User: The target is a NarL/FixJ family DNA-binding response regulator from Microbacteriaceae.
Target sequence: MADHPIRVLVVDDDTMAANGLTMILSTATDLEVVGRCADGNEVAAAVAAHRPDVVLCDVRMPRMDGVAVVEALHGTGPRFLMMTAFDEDGRVLDAVTAGAAGFMLKDEDPHRILEAVRQVAAGDAAFSPRAAKQLAAWVQDSRGDDVRRDARAKMTQLTEREKAFALALVTGASDAELAQQFFVAETTVKSTLSGIRTKWGVRTRTELAVVVARSGA
Starting minibinder: KMTIKELLEEVKKFYDVYSGDNPEEYKKFRKEYGVDPDKSPEEKKKNKKFFKEILEFLEELKKNE

Reply: All structures and mutation effects described here come from computational predictions, not measurements.

User: What happens with K46E and L61F together?

Reply: This mutant ranks lower, so the starting design stays. Both positions lie in the binder's third helix. Neither sequence can be placed reliably on the target, so there are no contacts to explain the difference.

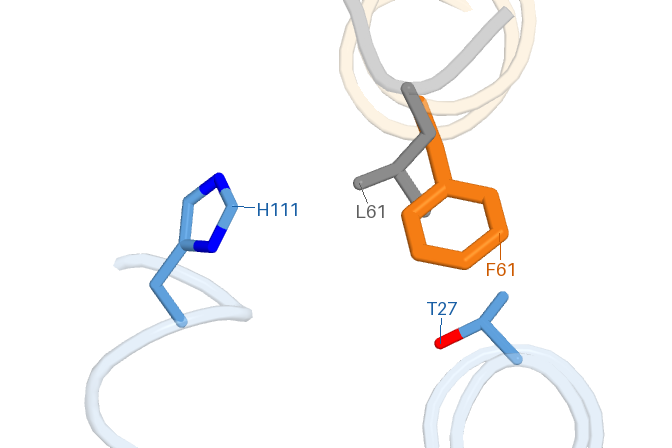
L61F is shown with target Thr27 and His111, with the old side chain gray, the new one orange and target residues blue. The close-ups each come from a single predicted structure, whose polar contacts are dashed; the description keeps to bonds found in a majority of the models.

User: What about V35K?

Reply: Predicted affinity is higher, making this the best design so far. The binder now has a credible placement on the target. Its new Lys35, in a loop, makes no consistent contact there, so no direct interaction accounts for the gain.

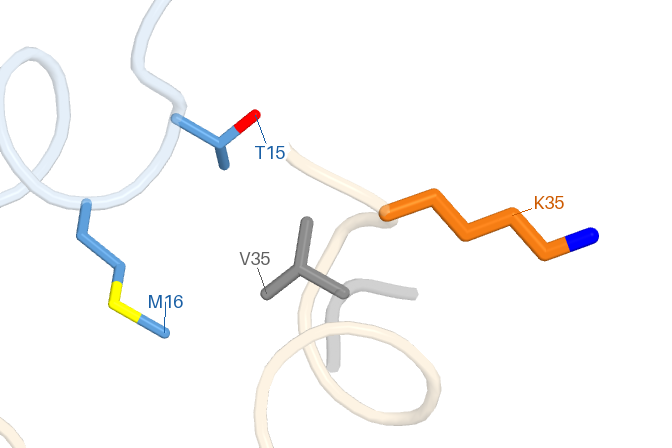
V35K is shown with target Thr15 and Met16.

User: And adding E43Y and I54H to that?

Reply: The pair is predicted to weaken binding and is dropped. In the binder's third helix, Glu43 grazes target Phe86, while Ile54 rests against target Gly20 and Ile24. The mutant has no dependable placement. Polar histidine may suit that nonpolar patch poorly, though Tyr43 could also be responsible.

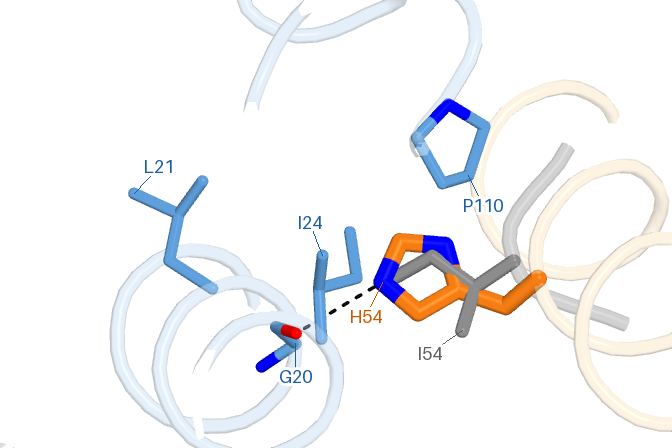
I54H is shown with target Gly20, Leu21, Ile24 and Pro110.

User: How do F29Y and D36R fare?

Reply: They rank lower, and neither is kept. Binder Phe29, in the second helix, lies against target Met16. Binder Asp36, in a loop, sits near the like charge of target Asp14, but hydrogen-bonds to target Thr15 and the backbone of Thr15 and Met16. The mutant's position is uncertain. Arginine may relieve the repulsion at the cost of those bonds, but its effect cannot be separated from tyrosine's.

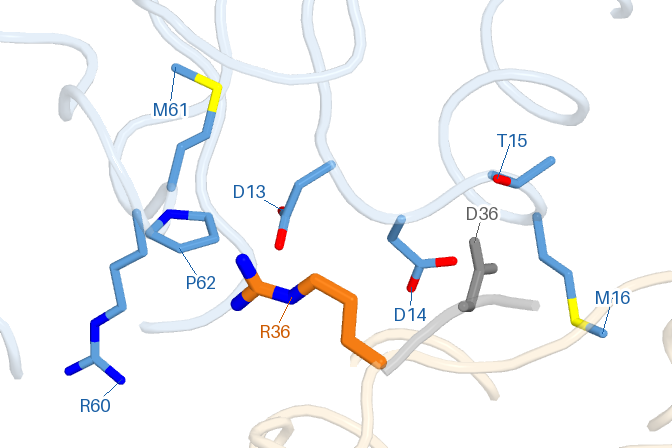
D36R is laid onto the earlier design's pose, with target residues including Asp14, Thr15 and Met16.

User: What does F14I do?

Reply: Predicted affinity is much higher, and this becomes the best design so far. In the binder's first helix, Phe14 contacts target Asn19 and Met23, whereas Ile14 meets target Met16. Binder Ile4 gains contact with target Thr27, and binder Asp36 is no longer close to target Asp14. Binder Val11 and Tyr18 lose their packing against target Met23 and Met16, respectively. The smaller, still hydrophobic side chain plausibly lets the binder settle into a better fit.

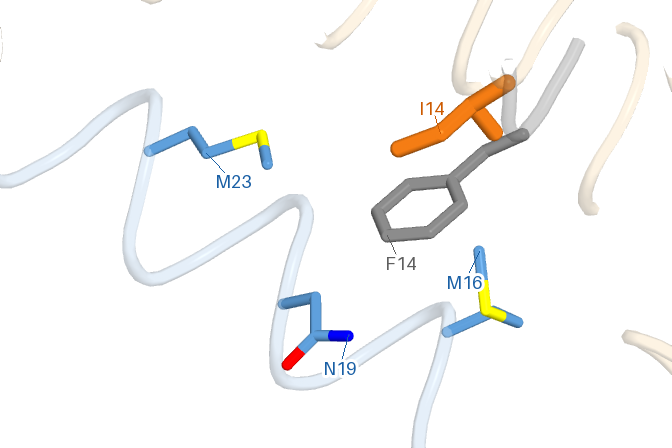
F14I is shown with target Met16, Asn19 and Met23.

User: What about V11T with K35V?

Reply: Together they are predicted to be helpful, and both are carried forward. Binder position 11, in the first helix, only brushes target Met23 with either residue. In the loop, Lys35 skims target Thr15, while the restored Val35 nestles against Thr15 and Met16. Binder Lys46 trades contact with target Ala85 for a salt bridge to Asp14. Binder Asn47 loses its hydrogen bond to that aspartate, and binder Lys49 leaves target Asp107.

The new packing and salt bridge may explain the gain. However, lysine outranks valine at position 35 in the starting background, so either the preference depends on context or Thr11 supplies the benefit.

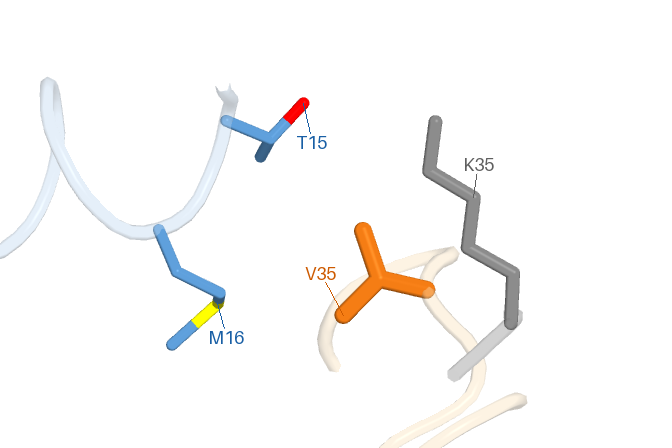
K35V is shown with target Thr15 and Met16.

User: How does F57R compare?

Reply: It ranks far lower, so Phe57 stays. This residue of the binder's third helix sits among target Ile24, Thr27, Pro110, His111 and Leu114. With arginine, no reliable complex emerges. A flexible, charged side chain is probably a poor substitute for an aromatic ring in this largely nonpolar site.

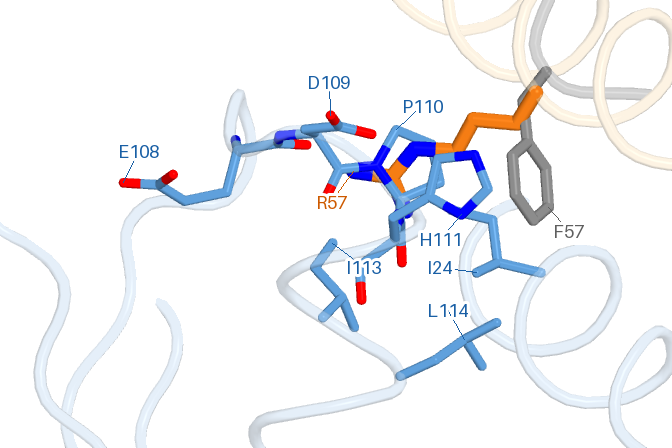
F57R is laid onto the earlier design's pose, with target residues including Ile24, Pro110, His111 and Leu114.

User: And T11V with F57T?

Reply: This mutant is predicted to weaken binding greatly and is set aside. It too lacks a clear placement. Binder Thr11 hardly reaches target Met23, so losing the extensive packing of Phe57 is the likelier cause, although the pair does not isolate it. Threonine is probably too small and polar to replace the ring.

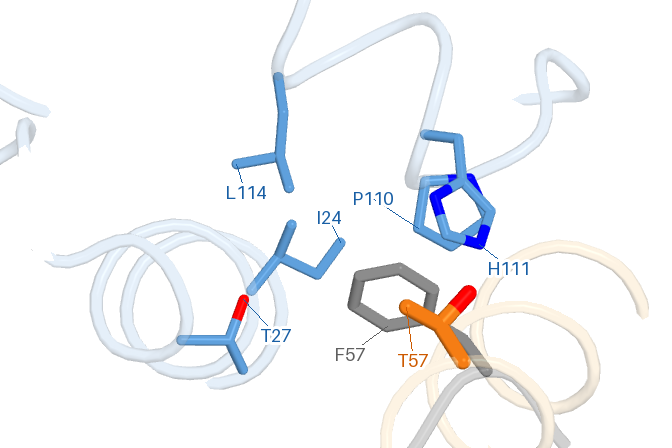
F57T is shown with target Ile24, Thr27, Pro110, His111 and Leu114.

User: What comes of E10K and E43S?

Reply: Predicted affinity is lower, so both glutamates remain. Binder position 10, in the first helix, leans on target Met23 as either glutamate or lysine. Binder Ser43 removes a negative charge near target Asp14 and makes only glancing contact with it. That looks favorable in principle, so the contacts do not explain the result.

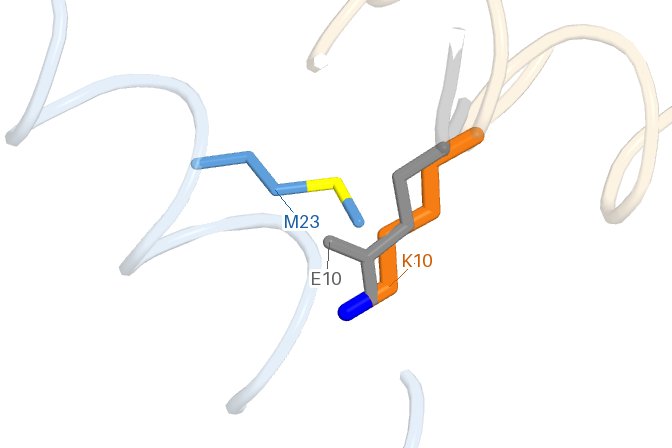
E10K is shown with target Met23.

User: What is the effect of N47Y?

Reply: It is predicted to be harmful and is not kept. Asn47, in the binder's third helix, just brushes target Met16. Tyr47 hydrogen-bonds to target Asp14 and presses against Asp14, Met16 and Ala17. Meanwhile, binder Lys39 replaces Lys46 in the salt bridge to Asp14, and binder Val35 and Phe50 lose contact with target Thr15 and Ala17, respectively. The bulky ring may disturb its neighbors more than its own contacts repay.

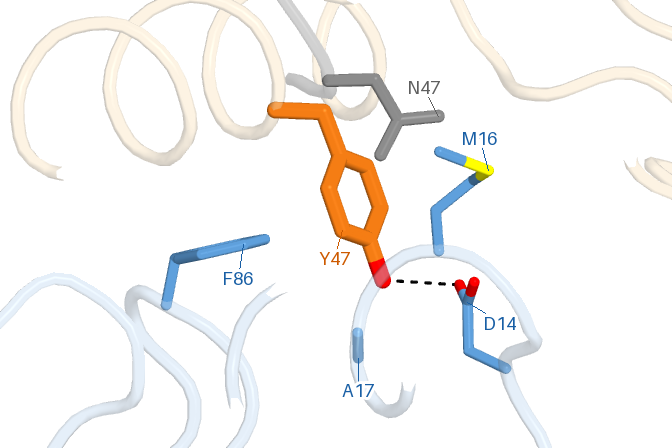
N47Y is shown with target Asp14, Met16, Ala17 and Phe86.

User: What about K46H?

Reply: The mutant ranks lower, leaving Lys46 in the binder's third helix. His46 lies against target Lys106 and Asp107 instead of forming a salt bridge with target Asp14. Histidine is shorter and mostly neutral, and its new contacts apparently do not make up for the charge pair.

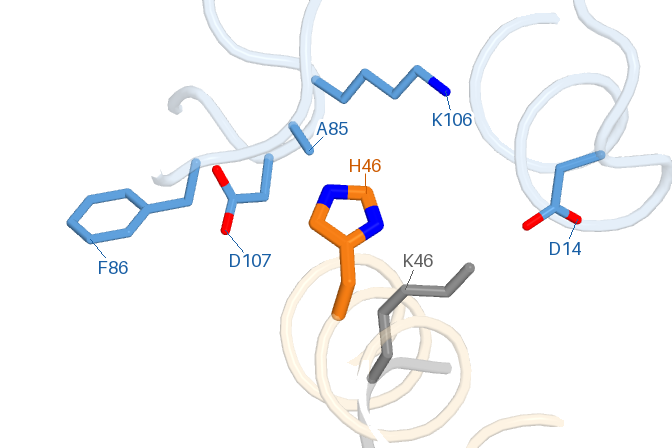
K46H is shown with target Asp14, Ala85, Phe86, Lys106 and Asp107.

User: And E60Q?

Reply: It is predicted to be harmless, ranking about the same, and the best design so far is unchanged. Glu60, in the binder's third helix, scarcely meets target His111, and Gln60 has no lasting contact. The charge at this peripheral position seems to matter little.

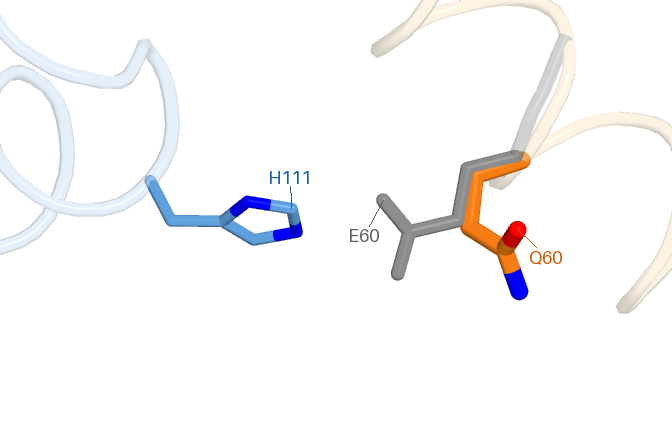
E60Q is shown with target His111.

User: How does F50I do?

Reply: Predicted affinity is essentially unchanged, and Phe50 is retained. From the binder's third helix, its ring covers target Ala17, Gly20 and Leu21, whereas Ile50 contacts target Lys106 and Asp107. Binder Lys46 gives up its salt bridge to lie against target Ala85 and Phe86, while binder Asn47 hydrogen-bonds to target Asp14. These exchanges may balance out, suggesting that the salt bridge is replaceable.

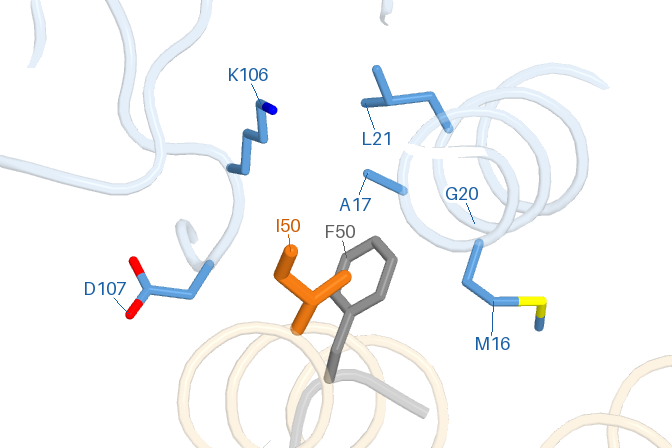
F50I is shown with target Met16, Ala17, Gly20, Leu21, Lys106 and Asp107.

User: What happens with L7Y and V35R?

Reply: They are predicted to be very harmful and are dropped. In the binder's first helix, Tyr7 keeps leucine's contact with target Met23 and adds Ser26. In the loop, Arg35 only grazes target Thr15, losing valine's packing against Thr15 and Met16.

Binder Arg30 gains contact with target Met16 and takes over the Asp14 salt bridge from binder Lys46, while binder Glu43 reaches target Phe86. Binder Ile4 and Ile14 come away from target Thr27 and Met16, respectively. Lost hydrophobic packing may outweigh the gains, but neither mutation can be blamed alone.

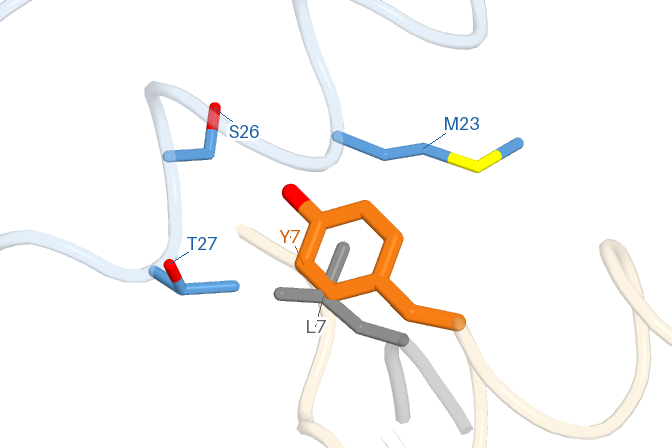
L7Y is shown with target Met23, Ser26 and Thr27.

User: What about E10I with F29Y?

Reply: Predicted affinity is far lower, so neither is adopted. Binder Ile10 makes less contact with target Met23 than Glu10 does, and binder Tyr29 loses phenylalanine's hold on target Met16. Binder Tyr33 gains a backbone hydrogen bond to target Asn19, but binder Val35 leaves target Thr15 and the Lys46 salt bridge disappears. The added hydroxyl may fit poorly near Met16. Both mutants containing F29Y rank lower, though each carries another mutation.

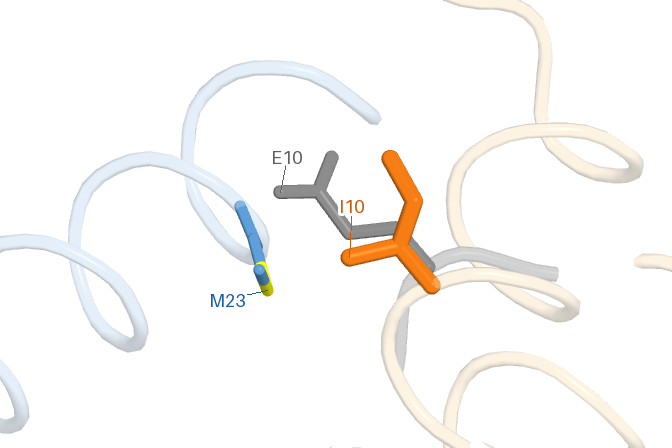
E10I is shown with target Met23.

User: Which design ranks highest overall?

Reply: The one carrying V11T and F14I, with position 35 back at valine. It ranks far above the start, and its interface is predicted with confidence.

Its sequence: KMTIKELLEETKKIYDVYSGDNPEEYKKFRKEYGVDPDKSPEEKKKNKKFFKEILEFLEELKKNE

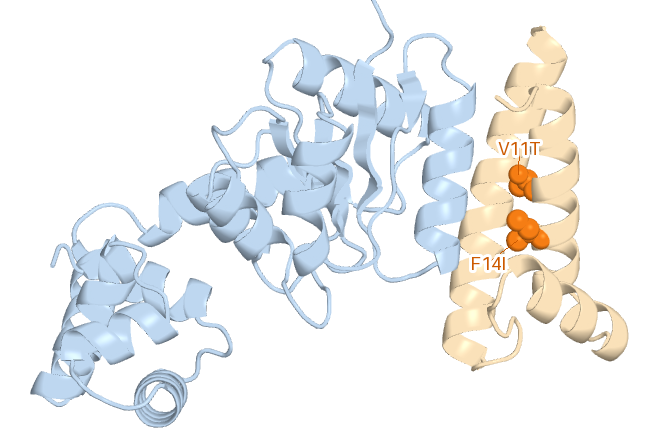
The final complex shows the target in pale blue, the binder in pale orange and side chains that differ from the start as orange spheres.

User: What does this target want from a binder?

Reply: The predictions favor hydrophobic coverage of the target helix spanning Thr15 to Thr27. Binder Ile14, Phe29, Tyr33, Val35 and Phe51 surround target Met16, with isoleucine strongly preferred to phenylalanine at 14. Binder Phe50 and Ile54 cover the area around target Gly20, and position 50 also accepts isoleucine. Binder Leu7 and Glu10 meet target Met23, while binder Ile4 and Leu61 meet target Thr27. Position 57 appears to need a large nonpolar side chain such as phenylalanine, reaching target Ile24, Pro110, His111 and Leu114. Target Asp14 seems to favor a polar partner, here binder Lys46.

The predictions disfavor arginine at binder position 57, histidine at 46 and tyrosine at 47. Paired mutations cast less certain doubt on threonine at 57, histidine at 54, tyrosine at 7 or 29, arginine at 35 or 36, and replacing Glu10. Extra contacts alone do not ensure higher predicted affinity, especially when they displace existing packing.